The target is an ABM domain-containing protein from Alphaproteobacteria.

Target sequence: MFIRRTTYRLTPGTDQAAFERDMRDSIRPHEIEGLISTAHVPNDDGSWTVVALWETKVEAMAAAPRLRAEWDRRAGQLTAPPVVETAGVSFWEGA

Starting minibinder sequence: MELDLSKFTREEKRRLAILVARLLAEFQKSPIEEIGGYSKKEMRDIALDAIAQIAASVEKDDQQ

A model of the two together, with the target as the first chain:
Amino acid sequence: MFIRRTTYRLTPGTDQAAFERDMRDSIRPHEIEGLISTAHVPNDDGSWTVVALWETKVEAMAAAPRLRAEWDRRAGQLTAPPVVETAGVSFWEGA
Amino acid sequence: MELDLSKFTREEKRRLAILVARLLAEFQKSPIEEIGGYSKKEMRDIALDAIAQIAASVEKDDQQ
Repeated sequence: MFIRRTTYRLTPGTDQAAFERDMRDSIRPHEIEGLISTAHVPNDDGSWTVVALWETKVEAMAAAPRLRAEWDRRAGQLTAPPVVETAGVSFWEGA
Repeated sequence: MELDLSKFTREEKRRLAILVARLLAEFQKSPIEEIGGYSKKEMRDIALDAIAQIAASVEKDDQQ
């Protein structure tokens, strides 16, 4: 099992629930090999973290370009590029 | 805090990680500001660390 954490901040006026729904509808998480679940977690500073659980690191890495494209497409709704952090048995922090 | 996961099967650990992540998201979205003396920030830090430990334990099982 492998974890990807993606931290993002929406621009003022971007609706959080709509953003979550749009991401879910575009990504189609049930169709991504190895994706177990995702959860959007609000942080105290108004940012949000997506906690994504993966069956394997290999599957998580294979999906990374597709997921990055979804974030890039929505860059206008974000105040800055999202920060990606990864963890698993081979513990790695995203830089 | 280091978790003792030795009594759980691989499948129990997998489901526990999913549950912790979902409960964390629901708690953080709620108007509840603390549980058991832990703030939202403290609960977030504790839960994410727990999920990381569970995921590492499942991965170790899979390598055996």

Every structure and binding outcome described here is computed, not measured.

Binder Ala25, in the first helix, only grazes target Ala39, His40, Val41 and Pro42. Does Ala25Met compromise binding? Yes, predicted binding is compromised, and alanine stays. No reliable complex emerges, perhaps because methionine needs more room than this spot against the target strand allows.

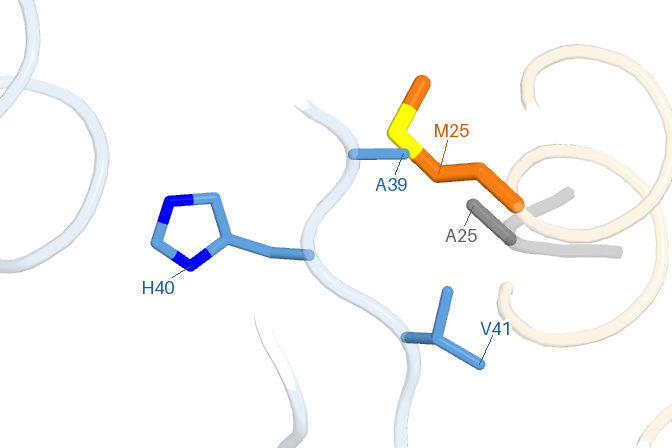
Ala25Met near target Ala39, His40 and Val41, with the old side chain gray, the new one orange and target residues blue. Only one of the repeated predictions is pictured each time, with dashes for its possible hydrogen bonds; the text goes by what most predictions agree on, which may be fewer bonds.

Binder Arg14, also in the first helix, lies against target Met1 and Ile36 and forms a salt bridge with Glu55. Is Arg14Ile harmful or helpful to the complex? Helpful, by prediction, and it becomes the running best. Isoleucine keeps only the Ile36 contact, suggesting that a compact hydrophobic partner for that residue is worth more than the salt bridge.

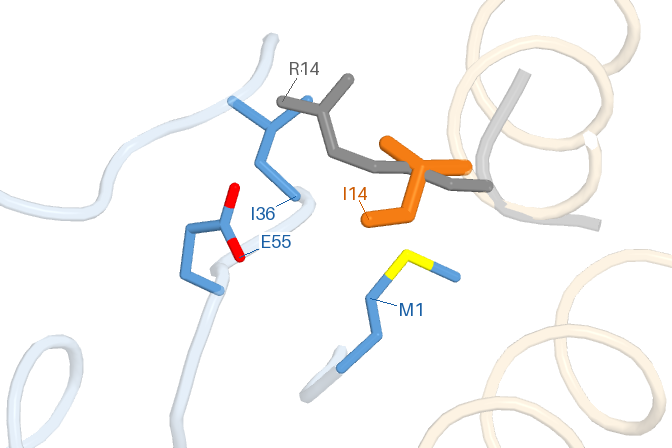
Arg14Ile with target Met1, Ile36 and Glu55.

In the binder's second helix, Arg44 touches target Asn43 and pairs with target Asp44, while Asp62 brushes target Met1. Would Arg44Ile with Asp62Trp improve, impair or maintain binding? The pair is predicted to impair it greatly and is dropped. The binder's placement becomes uncertain; a lost charge pair or the added bulk could be responsible.

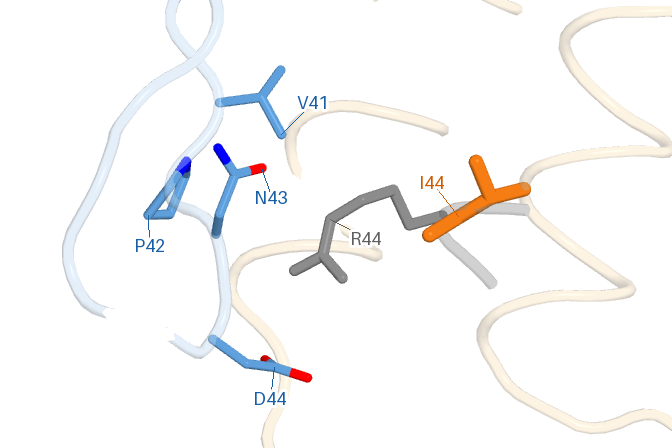
Arg44Ile with target Val41, Pro42, Asn43 and Asp44.

Binder Leu24 rests on target Val41. Does Leu24Val leave binding unchanged? No, predicted binding goes down, so leucine remains. There is no dependable structure to inspect, but the shorter valine may fail to reach its hydrophobic partner.

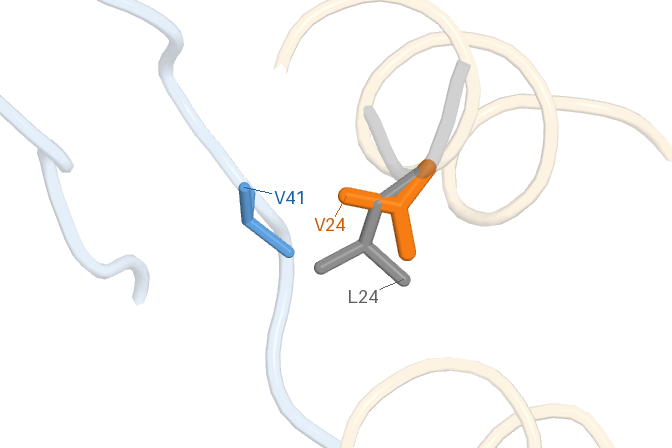
Leu24Val with target Val41.

Binder Arg10 forms a salt bridge with target Glu55, and binder Ile18 sits against target Ile36 and Ser37. Gain, loss or no change from Arg10Lys with Ile18His? A large predicted loss, and neither is kept. No clear binding mode remains. Lysine may pair less well, or histidine may fit poorly against the strand; this step cannot separate the two.

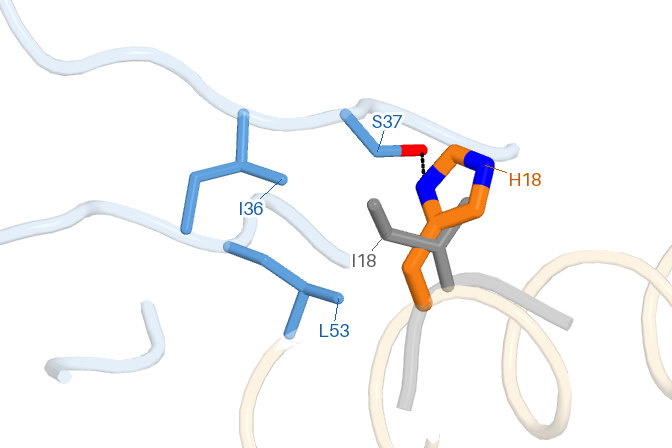
Ile18His with target Ile36, Ser37 and Leu53.

Binder Ile14 leans on target Ile36. If the Ile14His variant were made, would it lose grip on the target? Yes, its grip is expected to loosen, and isoleucine stays. The complex is poorly defined, plausibly because a polar ring matches Ile36 less well than a branched hydrocarbon does.

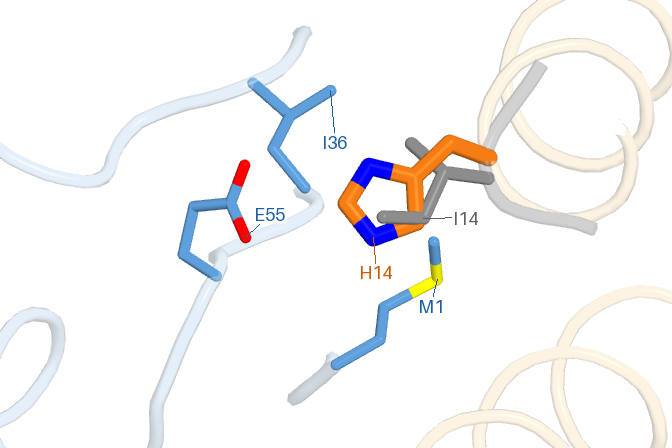
Ile14His with target Met1, Ile36 and Glu55.

Binder Ile18 contacts target Ile36 and Ser37. Does Ile18Val compromise binding? It doesn't; it strengthens predicted binding and joins the running best. Valine, one carbon smaller, retains only the Ser37 contact. It may let the helix settle more comfortably, though the contacts alone do not explain the gain.

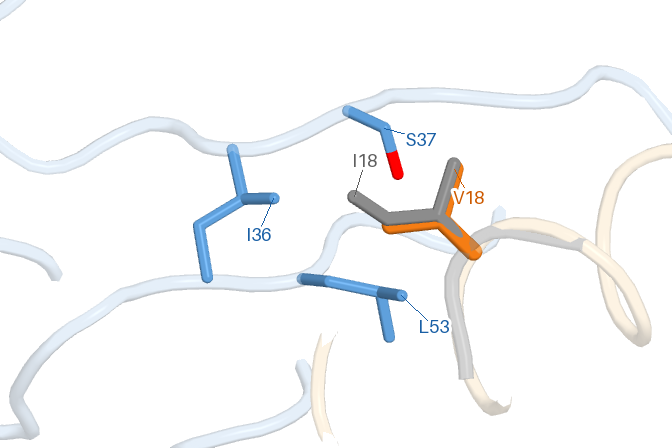
Ile18Val with target Ile36, Ser37 and Leu53.

Binder Ile51, in the second helix, meets Ile3 on a target strand. Is Ile51Tyr harmful or helpful? Very harmful in the prediction, so it is set aside. The binder finds no convincing position, probably because the large aromatic ring crowds a site that suits isoleucine.

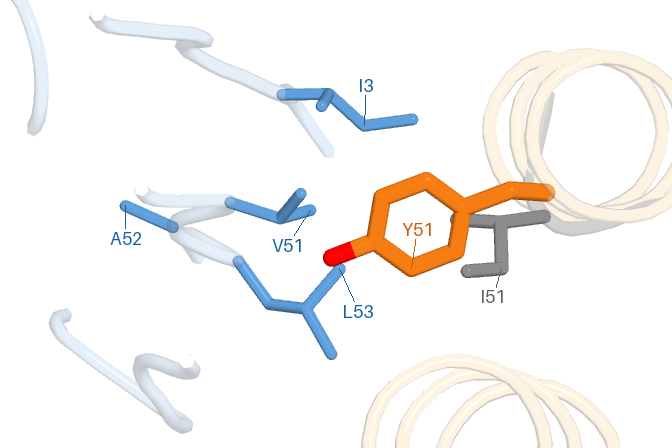
Ile51Tyr with target Ile3, Val51, Ala52 and Leu53.

Would Ile51Gly, at that same binder contact with target Ile3, improve, impair or maintain binding? It likely impairs binding severely, according to the prediction, and Ile51 remains. Again the arrangement is unresolved. Glycine offers no side chain and tends to destabilize helices, so the two results suggest a need for a medium-sized hydrophobic residue.

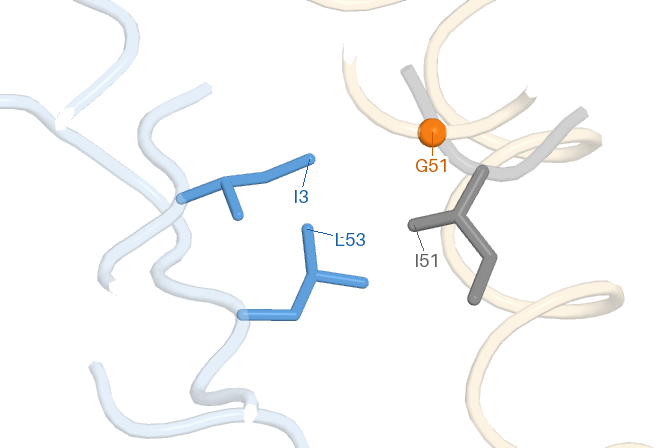
Ile51Gly with target Ile3 and Leu53.

Binder Ala17, in the first helix, nestles against target Met1. Does Ala17Ile leave binding unchanged? No, computed binding falls sharply, and alanine is retained. No trustworthy complex results. Both residues are nonpolar, which points to size or branching as the trouble.

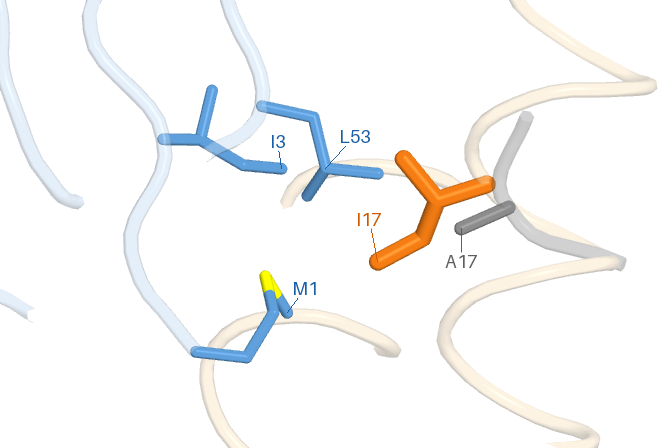
Ala17Ile with target Met1, Ile3 and Leu53.

Binder Val18 touches target Ser37, while binder Glu59 only skims target Met1. Gain, loss or no change from Val18His with Glu59Val? A large loss in the model, and both are discarded. The binding mode is unclear. Histidine at position 18 has now appeared in two damaging pairs, which makes it a suspect without isolating its effect.

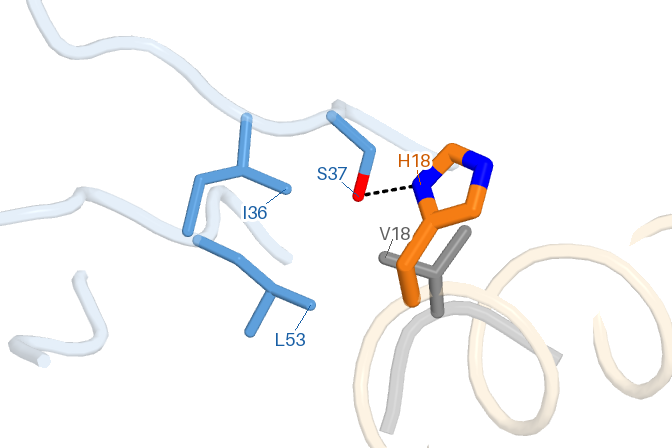
Val18His with target Ile36, Ser37 and Leu53.

Binder Asp45, in the second helix, has no lasting contact with the target. Would an Asp45Lys variant lose grip? No, its grip is predicted to tighten, and it becomes the running best. Lys45 makes no consistent contact either, but neighboring binder Arg44 trades a hydrogen bond to target Asn43 for one to the Pro42 backbone and gains packing against Val41 and Asn43. The charge reversal may therefore act indirectly, by repositioning the arginine.

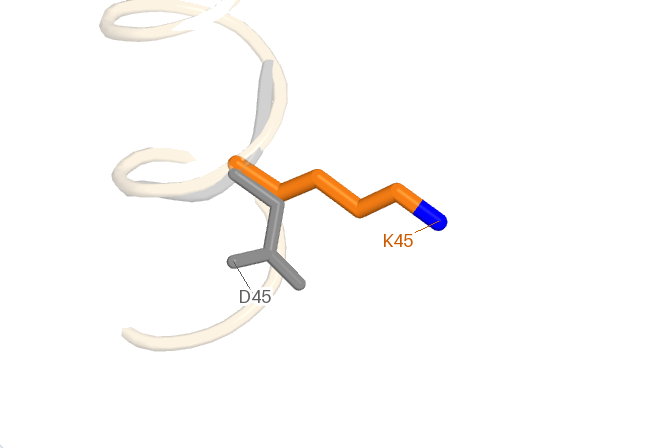
Asp45Lys, with no target residue near enough to be drawn.

Binder Arg44 has those contacts plus a salt bridge to target Asp44, and binder Val58 rests against target Met1. Does Arg44Asn with Val58Gly compromise binding? Yes, modelled binding is badly compromised, and the pair is dropped. Asparagine makes only a hydrogen bond to target Asn43, and glycine hardly reaches Met1. Binder Ala17 and Ala55 also lose Met1, while binder Ile14 and Asp62 pick it up and Arg10 bonds to the target Glu55 backbone. Disturbed packing around Met1 is a plausible cause, but either change could contribute.

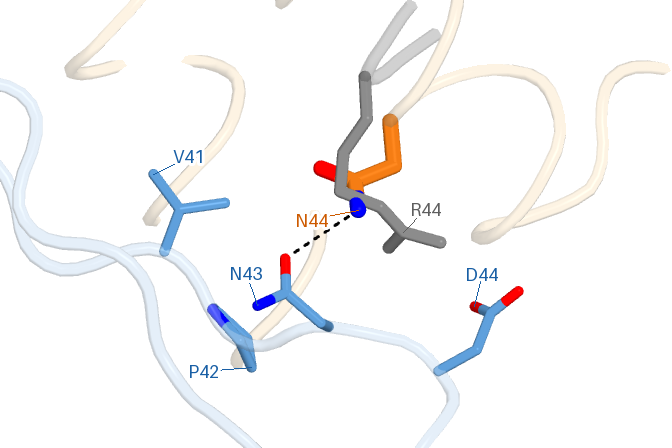
Arg44Asn with target Val41, Pro42, Asn43 and Asp44.

Binder Ala17 still sits against target Met1 in the running best. Is Ala17Gln harmful or helpful? Strongly harmful to predicted binding, so alanine stays. The binder cannot be placed with confidence. With both a polar and a nonpolar replacement faring badly, limited space is the likely explanation.

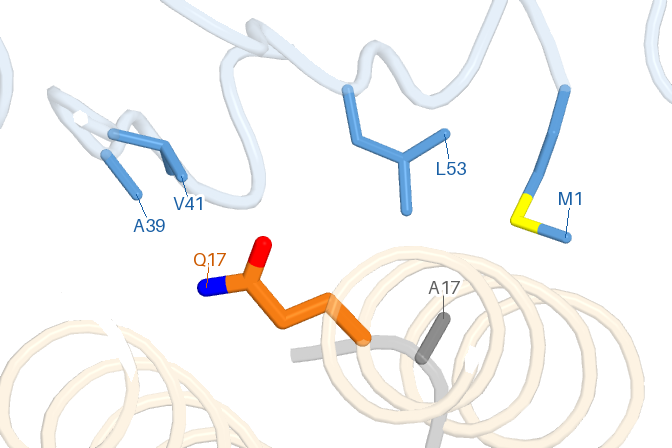
Ala17Gln with target Met1, Ala39, Val41 and Leu53.

Binder Arg10 pairs with Glu55 in a target loop. Would Arg10Lys alone improve, impair or maintain binding? It is expected to impair it and is not kept. Lysine holds no stable target contact, and binder Arg44 slips off target Val41. Positive charge alone seems insufficient; arginine's reach and forked hydrogen-bonding tip probably matter.

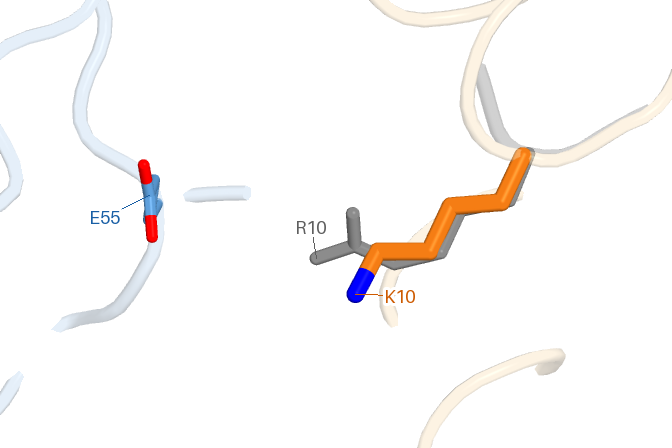
Arg10Lys with target Glu55.

Binder Arg44 engages the target from Val41 through Asp44. Does Arg44His leave binding unchanged? Yes, predicted binding is about the same, and the running best keeps arginine. Histidine makes just a hydrogen bond to target Asn43, so arginine's wider network appears dispensable. That casts some suspicion on Asp62Trp and Val58Gly in the earlier pairs, though isoleucine and asparagine need not behave like histidine.

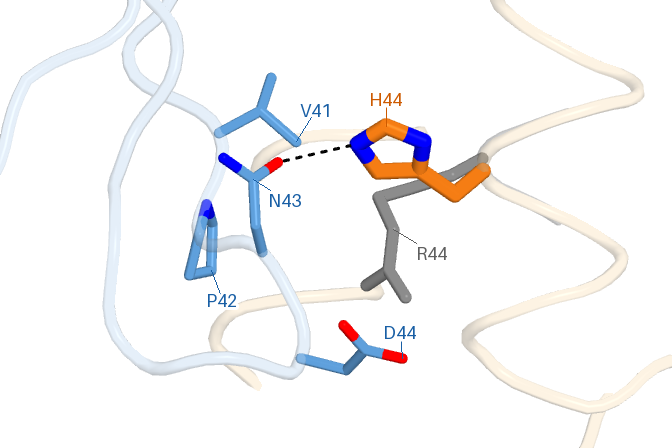
Arg44His with target Val41, Pro42, Asn43 and Asp44.

Binder Ala25 lightly touches the target from Ala39 through Pro42. Gain, loss or no change from Ala25Leu? A large computed loss, leaving alanine in place. As with methionine, no well-defined complex forms in the model. Light contact here probably marks a narrow gap with little room to fill.

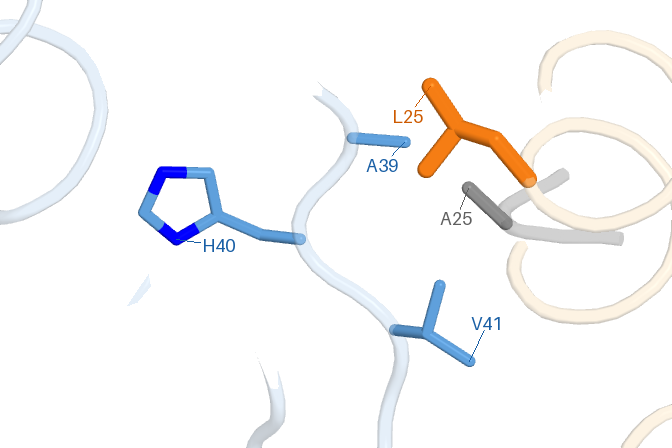
Ala25Leu with target Ala39, His40 and Val41.

Binder Gln28 lies on target Val41 and Pro42, while binder Lys29 lies along target Pro42 and Trp48 and forms a salt bridge with Glu20. Would a variant with Gln28Met and Lys29Met lose grip? Yes, its predicted grip loosens greatly, and neither change is kept. Its position on the target is uncertain. Methionine can mimic lysine's hydrocarbon stem but not its charge, so the salt bridge may matter, as may the loss of glutamine.

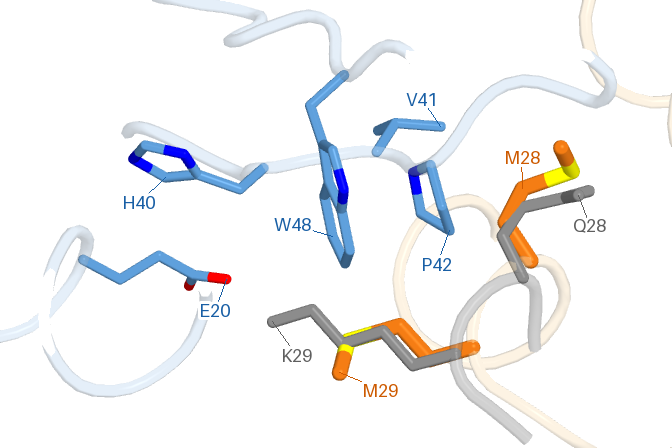
Gln28Met and Lys29Met with target Glu20, Val41, Pro42 and Trp48.

Binder Ala21 scarcely reaches target Ala39, and binder Ala52 just brushes target Ile3. Does Ala21Leu with Ala52Asp compromise binding? It doesn't; predicted binding strengthens, and both are carried forward. Leu21 settles against target Ala39, Val51 and Leu53, and Asp52 forms a salt bridge with target Arg5, although binder Arg44 loses its Val41 contact. Covering a hydrophobic patch and pairing a charge could each help, and neither can be credited alone.

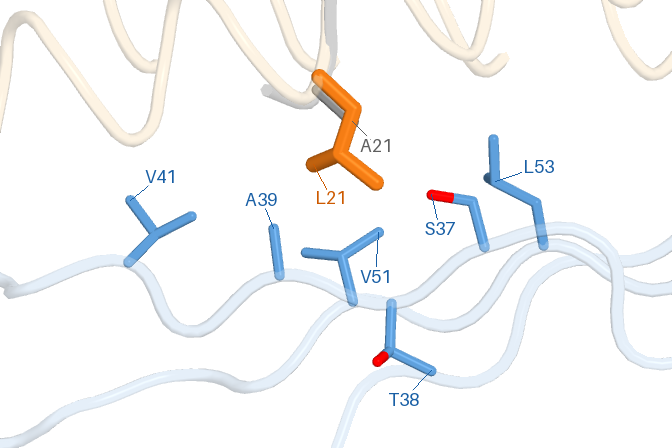
Ala21Leu with target Ala39, Val41, Val51 and Leu53.

The best design overall carries Arg14Ile, Ile18Val, Ala21Leu, Asp45Lys and Ala52Asp. It is predicted to bind far better than the starting design, with a confidently modelled interface.

Final sequence: MELDLSKFTREEKIRLAVLVLRLLAEFQKSPIEEIGGYSKKEMRKIALDAIDQIAASVEKDDQQ

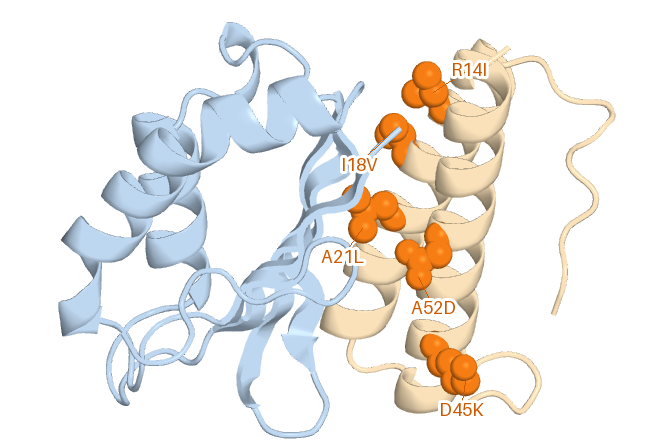
The final complex, with the target pale blue, the binder pale orange and side chains that differ from the start as orange spheres.

The predictions favor a binder that covers this target's strands with closely fitted aliphatic side chains: Ile14 on target Ile36, Val18 on Ser37, Leu21 on Ala39, Val51 and Leu53, Leu24 on Val41, and Ile51 on Ile3. Binder Ala17, Ala55 and Val58 surround target Met1, whose backbone bonds to binder Glu59, and binder Gln28 covers target Val41 and Pro42.

Around that core they favor complementary charges, with binder Arg10 facing target Glu55, Lys29 facing Glu20 and Asp52 facing Arg5, though the last two were changed only in pairs. Binder position 44 accepts arginine or histidine, and position 45 does better with lysine than aspartate.

They disfavor enlarging binder Ala17 or Ala25, shortening Leu24, placing tyrosine or glycine at 51, and swapping Arg10 for lysine. Histidine at 14, and probably at 18, is also best avoided, as are methionines at 28 and 29 together.